# Side-chain changes in a minibinder against SseB

The site on the bacterial enhanced serine sensitivity protein SseB posed a mixed chemical problem. Aliphatic and aromatic side chains lay beside glycine-rich stretches, where a partner would meet mostly backbone, and a helix added charged groups. A binder had to cover the nonpolar surface without stranding polar groups away from water.

The target sequence: MQTEDFKVSNDLEKKLVQAQEGEISGEQFMLELLDTQVFMPVYDKHQVAGLQTSKNAVPLSLKSDDGEEAIAVFTSPDRAQPIVADFPGYGSGGLLVEFKWVLEKVAGGYGVVLNPGWPVGIELASEMVEQLRQNPQGG

The starting design, a minibinder of 78 residues: MAELTFYDEDGREVVLEVPDIEDDELIIELDPRPVTVIFDGVVYYLDEDGLLVREDLRTGRRLRAPVEDNRLRIRRVN

The two are predicted to dock like this:
């Protein structure tokens, strides 16, 4: 799927496309992303009436062919829903959180992938996640 | 049987049946920053007064439940 076929549905996605097209710098986009809400699919076997708690919730992790693991987040719940349908336990929902919250909660050694399965997204290696966690000013 | 009680905008009780719990009550500690999203169009969040809001995005209907210190109590019925 080509990026020009990706129909933007919110302001975060608009800025992500602008960053990929060079209209804003990747550094500027990352600074804005830290304070922007993303959707993080979770599994919580202790959920009550659909209420999922951040304390017991297990984020979806994806593994590349290299064995590298990354936490999956999405620019909206609608982007997540068709992707998580293939992952048992993750089909009920998740959490809307600021991206910096995700960095605070991600276990060491994990990367983060924004919009896996979509042509417009970002992959952050674990080294970059750790750098952002220690210097949230975009460092 | 366990029940989770909310109040609508008119103050009427709305009771949700939930899976049975092992003890006479369950206490859930809520984090005020995340918003819980259920793919079928329901969200949960804490409002500025500290109430747990359940909002149905399809209808715009909001239900509220009191919480103390970000703790939701669910009691077994019978």
């Amino acid at each position: 799927m080509q990026t020009e076929d990706f129909k933007v549905s919110n302001d975060l996605e608009k800025k992500l496309v602008q960053a990929q097209e060079g209209e804003i710098s990747g550094e500027q986009f990352m600074l804005e992303l830290l304070d922007t809400q993303v959707f993080m699919p979770v599994y919580d076997k202790h959920q009550v009436a659909g209420l999922q708690t951040s304390k017991n919730a297990v984020p979806l992790s994806l593994k590349s062919d290299d064995g590298e693991e990354a936490i999956a987040v999405f620019t909206s719940p609608d982007r997540a829903q068709p992707i998580v349908a293939d992952f048992p336990g993750y089909g009920s929902g998740g959490l809307l959180v600021e991206f910096k919250w995700v960095l605070e909660k991600v276990a060491g050694g994990y990367g983060v992938v924004l919009n896996p399965g979509w042509p417009v997204g970002i992959e952050l290696a674990s080294e970059m996640v750790e750098q952002l966690r220690q210097n949230p000013q975009g460092g | 049987m366990a029940e989770l009680t909310f109040y609508d905008e008119d103050g009427r009780e709305v009771v949700l049946e939930v899976p049975d719990i092992e003890d006479d009550e369950l206490i859930i500690e809520l984090d005020p920053r995340p918003v819980t999203v259920i793919f079928d169009g329901v969200v949960y969040y804490l409002d500025e007064d500290g109430l747990l809001v359940r909002e149905d995005l399809r209808t715009g209907r909001r239900l509220r439940a009191p919480v103390e210190d970000n703790r939701l109590r669910i009691r077994r019925v019978n």

Nothing was measured in a lab: every structure and every outcome came from a model's prediction.

At the start, binder Val18 and Ile74 lay against target Val48, while binder Tyr44 hydrogen-bonded to the backbone of target Ala49. Three binder loop residues, Asp31, Arg33 and Phe39, supplied further contacts. In each round, a script made a change to the running best, and the result was compared with that design.

## Round 1: R33K

Binder Arg33, in a loop, rested against target Trp101 and formed a salt bridge with target Glu104. With lysine in its place, the design came out about level in the prediction, and the starting design remained the running best.

Lys33 had neither interaction and only grazed target Leu96, while binder Ile28 gained a contact with target Thr53. Either the arginine's contacts were worth little, or the new packing offset their loss.

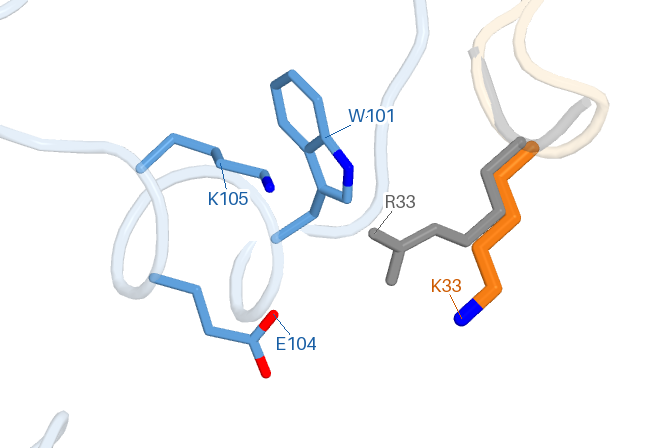
R33K near target Trp101, Glu104 and Lys105, with the old side chain in gray, the new one in orange and target residues in blue. Only one of the repeated predictions is pictured each time, with dashes for its possible hydrogen bonds; a bond that most other predictions lack is treated as absent in the text.

## Round 2: I38L

Ile38, in the binder's fourth strand, made only glancing contact with target Ser92 and Gly93 and was changed to its isomer leucine. By the model, this design was far more likely to bind, and it became the running best.

Leu38 settled against target Gly50, and the hydrogen bond from binder Asp31 to target Ser54 disappeared. Leucine branches one carbon farther from the backbone than isoleucine does. That shape probably let it fit against the glycine, which has no side chain to keep a neighbor away from the main chain.

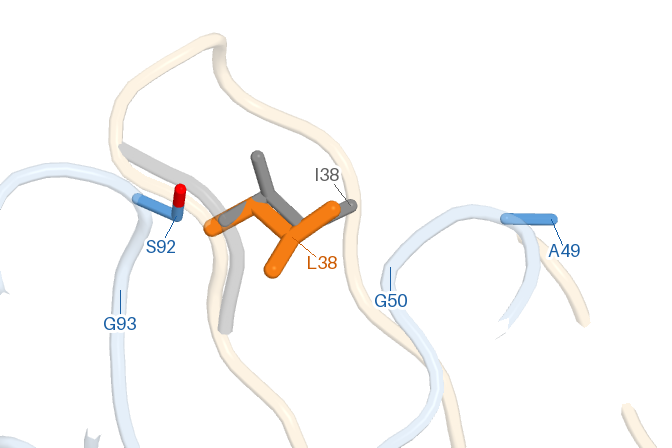
I38L with target Ala49, Gly50, Ser92 and Gly93.

## Round 3: L4I

The reverse swap was made in the binder's first strand, where Leu4 brushed target Ala49 and Leu51. The calculation had no real preference, so leucine stayed. Ile4 added target Val48 to these faint contacts, suggesting that the position was too peripheral for branching to matter.

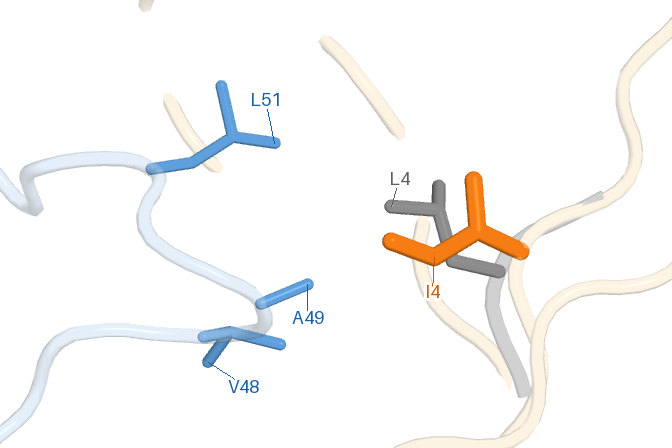
L4I beside target Val48, Ala49 and Leu51.

## Round 4: T36I

Binder Thr36, in the fourth strand, lightly touched target Gly50, Gly94 and Leu95. Replacing it with isoleucine left predicted binding about the same, and the change was dropped.

Ile36 did make firmer contact, with target Leu51 and Gln52. The contacts did not explain why this extra packing earned nothing.

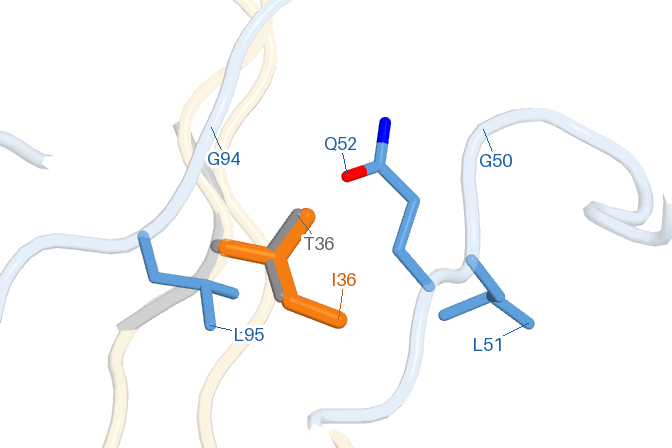
T36I among target Gly50, Leu51, Gln52, Gly94 and Leu95.

## Round 5: P34V

Valine replaced binder Pro34, a loop residue seated on the hydrophobic patch of target Leu95, Val97 and Trp101. The design was predicted to bind more tightly and became the running best, now carrying I38L+P34V.

Val34 covered the same patch. Nearby, binder Asp31 gained a hydrogen bond to target Trp101, and binder Arg33 no longer sat close to the like charge of target Lys105. Removing the proline ring may have let the loop find a better arrangement while keeping a nonpolar group on the patch.

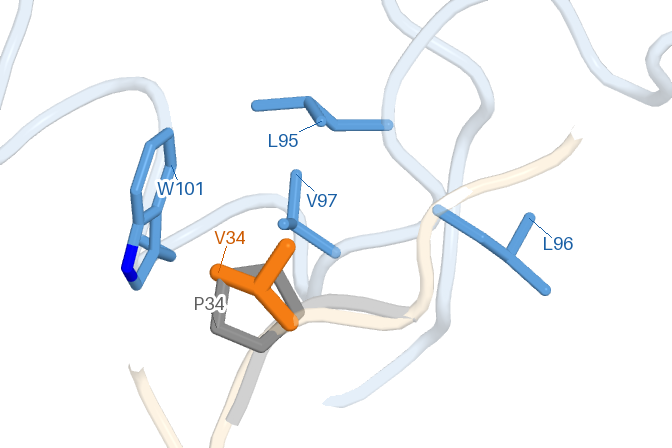
P34V with target Leu95, Leu96, Val97 and Trp101.

## Round 6: F39L

Binder Phe39, in the loop after the fourth strand, was changed to leucine. In the running best it contacted the target's own Phe39, along with target Pro77, Gln81, Val84, Gly91, Ser92 and Gly93, and shared a backbone hydrogen bond with that serine. The variant came out behind in the prediction, so phenylalanine was retained.

Leu39 kept the hydrogen bond and the contacts with target Gln81, Gly91 and Ser92, but lost the rest, including the nonpolar Phe39, Pro77 and Val84. Leucine apparently lacked the reach and broad face needed to fill this pocket.

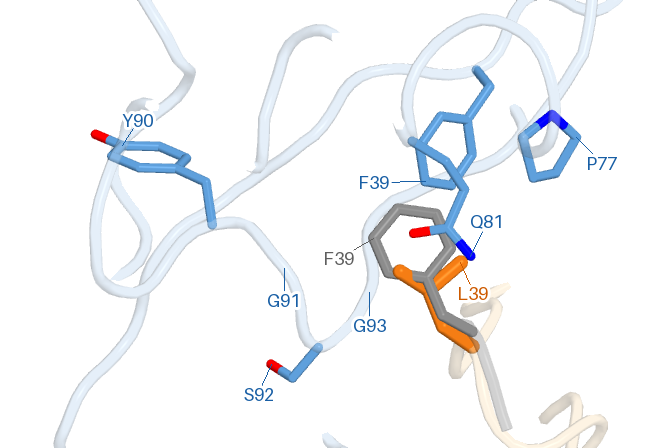
F39L in the binder, with target Phe39, Pro77, Gln81 and Tyr90 through Gly93.

## Round 7: T36I

Isoleucine was tried again at binder position 36, this time with Val34 present. Here Thr36 skimmed target Gly50, Gln52, Gly94 and Leu95. The design was about as likely to bind as the running best, by the model, and threonine stayed.

Ile36 again leaned on target Leu51 and Gln52. The same result in both backgrounds suggested that this packing had little net value.

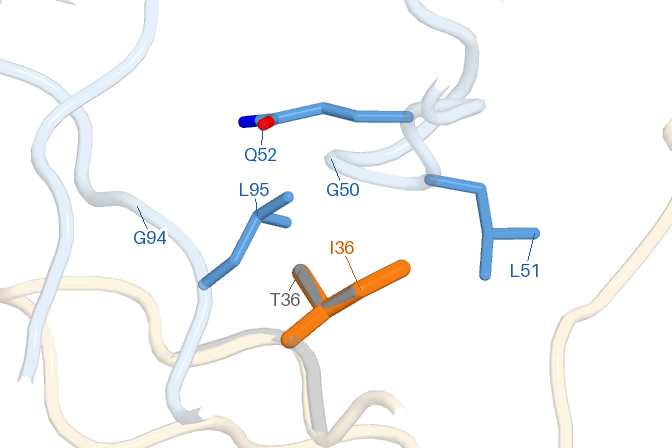
T36I with target Gly50, Leu51, Gln52, Gly94 and Leu95 around it.

## Round 8: V35Y

Binder Val35, in the fourth strand, met the target through a backbone hydrogen bond with Leu96. A change to tyrosine was neither favored nor disfavored by the calculation and was not kept.

Tyr35 made the same bond and added no packing against the target. Since the interaction belonged to the main chain, side-chain size probably mattered little.

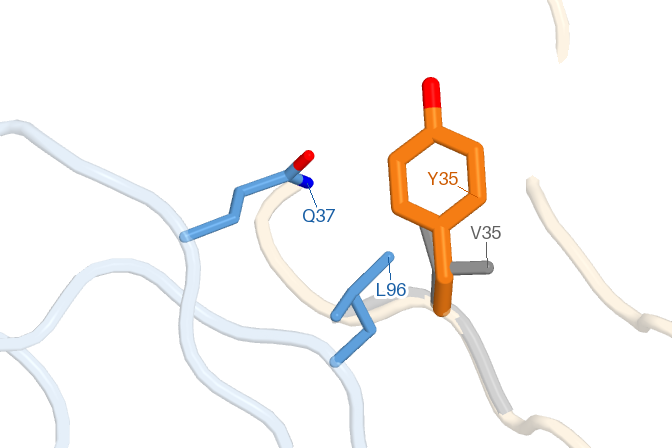
V35Y next to target Gln37 and Leu96.

## Round 9: V35P

The same binder Val35, with its main-chain bond to target Leu96, was next changed to proline. This design was predicted to bind far more weakly and was discarded.

Pro35 still showed a backbone hydrogen bond with target Leu96 and also pressed against that residue, as did binder Val37. Binder Phe39 gained contact with target Ala80. However, binder Asp31 lost its hydrogen bond to target Trp101, and binder Arg33 lost its salt bridge to target Glu104.

Proline has no amide hydrogen to donate and restricts the backbone, so it likely strained the strand pairing and displaced the preceding loop. The lost salt bridge alone seemed a poor explanation, since R33K had removed it without evident cost.

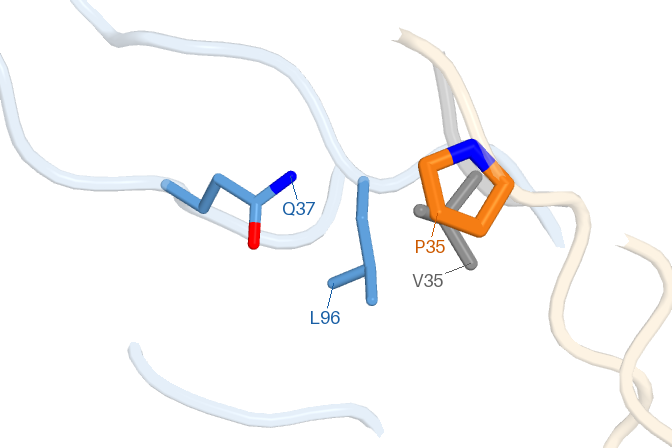
V35P next to target Gln37 and Leu96.

## Round 10: E29N

Glu29, in the binder's third strand, just reached target Ser54 and was replaced by the shorter, neutral asparagine. The calculation disfavored the change, leaving the running best as it was.

Asn29 lay more firmly against target Ser54 and formed a backbone hydrogen bond with target Gln52, but binder Arg33 was again close to target Lys105. That repulsion, perhaps compounded by the loss of a negative charge, may have outweighed the new contacts.

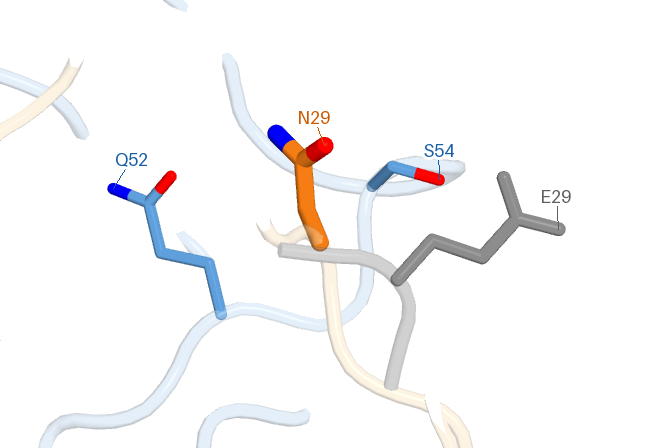
E29N with target Gln52 and Ser54.

## Round 11: V18I

Binder Val18, in the second strand, sat against target Val48. Enlarging it to isoleucine made no clear difference to predicted binding, and valine remained. Ile18 had the same partner, so the extra carbon seemingly found no useful surface to cover.

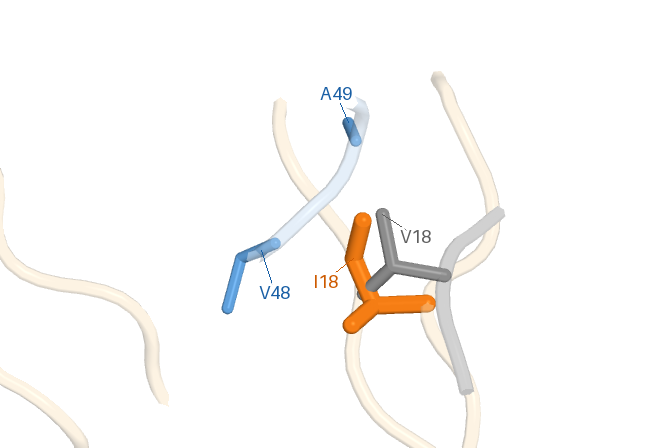
V18I beside target Val48 and Ala49.

## Round 12: V35T

Threonine, similar in shape to valine but polar, replaced binder Val35, the backbone partner of target Leu96. The two designs finished roughly even in the prediction, and Val35 was kept.

Thr35 preserved the hydrogen bond. Taken with tyrosine and proline, this suggested that the position needed an ordinary strand backbone more than any particular side chain.

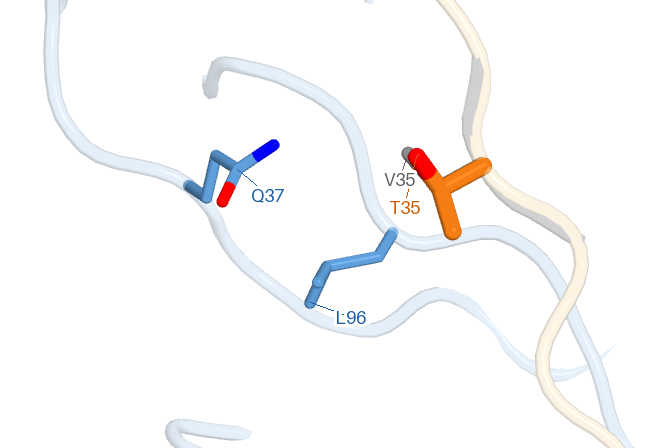
V35T next to target Gln37 and Leu96.

## Round 13: L4V

Binder Leu4, in marginal contact with target Ala49 and Leu51, was shortened to valine. The variant was predicted to bind about as tightly and was not carried forward. Val4 only brushed target Val48, again implying that this position contributed little to the interface.

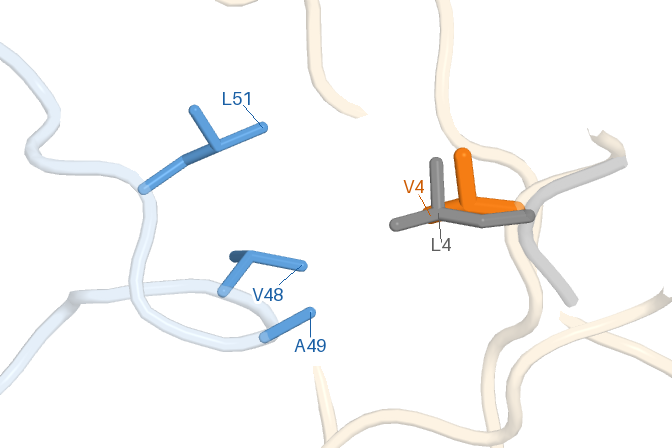
L4V beside target Val48, Ala49 and Leu51.

## Round 14: I28L

In the binder's third strand, Ile28 lay against target Leu51 and Thr53 and was exchanged for leucine. The design came out neither ahead nor behind in the prediction, so isoleucine stayed.

Leu28 held both contacts and reached target Val48 as well. Binder Val18 and Ile74 already covered that valine, which may be why another neighbor added little.

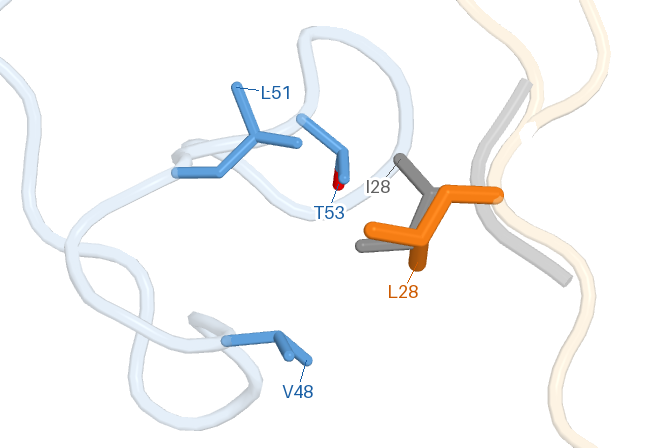
I28L with target Val48, Leu51 and Thr53.

## Round 15: L38A

Binder Leu38, resting on target Gly50, was cut back to alanine. The model rated this design less likely to bind, and leucine was retained.

Ala38 lost the glycine and only grazed target Ser92 and Gly93, much as the original isoleucine had. Binder Thr36 gained packing with target Leu51 and Gln52, evidently too little to compensate. Of the residues tried at position 38, only leucine sat on Gly50, which supported that contact as the source of its advantage.

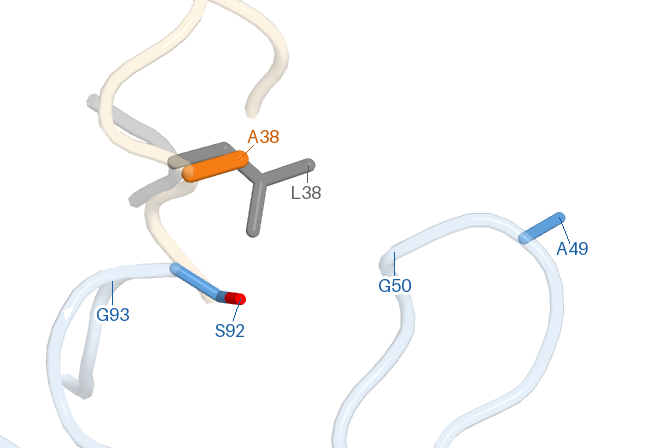
L38A with target Ala49, Gly50, Ser92 and Gly93.

## Round 16: R33Q

Neutral glutamine replaced binder Arg33, which lay against target Trp101 and paired with target Glu104. Predicted binding was essentially unchanged, and arginine stayed in the running best.

Gln33 kept the tryptophan contact without the salt bridge. As with lysine, losing the ion pair had no clear cost, perhaps because water competed well for those charges.

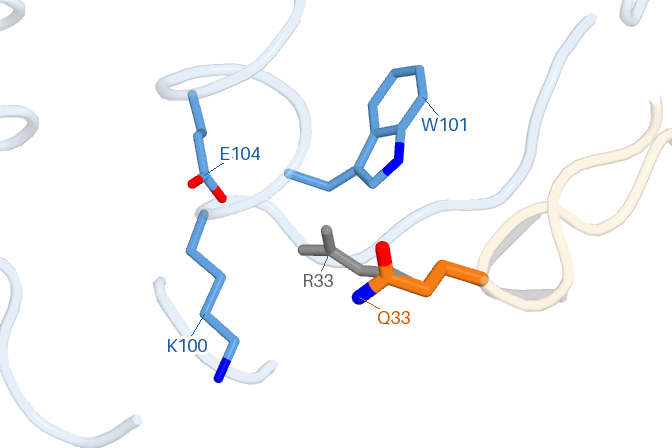
R33Q near target Lys100, Trp101 and Glu104.

## Round 17: L26E

Leu26, in the binder's third strand, made slight contact with target Val48 and was changed to glutamate. The calculation favored neither design, and the change was not adopted. Glu26 had no consistent contact with the target, so its charge could presumably remain in solvent.

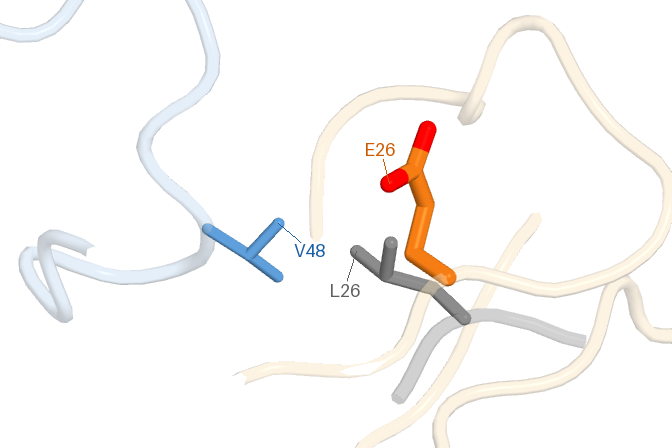
L26E with target Val48.

## The final design: I38L+P34V

The overall best design had this sequence: MAELTFYDEDGREVVLEVPDIEDDELIIELDPRVVTVLFDGVVYYLDEDGLLVREDLRTGRRLRAPVEDNRLRIRRVN

By the model, it was far more likely to bind than the starting design, and its interface was predicted with confidence. I38L had brought a large predicted gain, and P34V a further one.

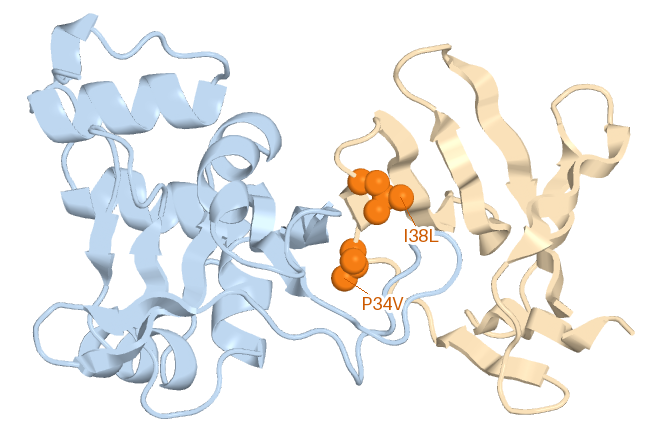
The whole final complex, with the target in pale blue, the binder in pale orange and the side chains changed by I38L+P34V as orange spheres.

## What this target wanted from a binder

The predictions favored an interface built around binder residues 34 to 39. Backbone hydrogen bonds joined binder Val35, Val37 and Phe39 to target Leu96, Gly94 and Ser92, respectively. Along this stretch, the model preferred valine to proline at position 34, over target Leu95, Val97 and Trp101. It preferred leucine at 38, shaped to reach target Gly50, and an aromatic ring at 39, large enough to meet target Phe39, Pro77 and Val84.

Binder Val18, Ile28, Tyr44 and Ile74 covered the target loop around Val48 and Leu51, though positions 44 and 74, like 37, were never varied. Similar aliphatic residues were interchangeable at binder positions 4, 18 and 28, and positions 26, 33, 35 and 36 tolerated changes in polarity or charge.

The predictions argued most strongly against proline at binder position 35, within the paired strand. They also disfavored smaller side chains at 38 and 39, and asparagine in place of Glu29. Added contacts alone were a poor guide: the calculation favored an undisturbed strand pairing, with well-fitted nonpolar side chains at either end.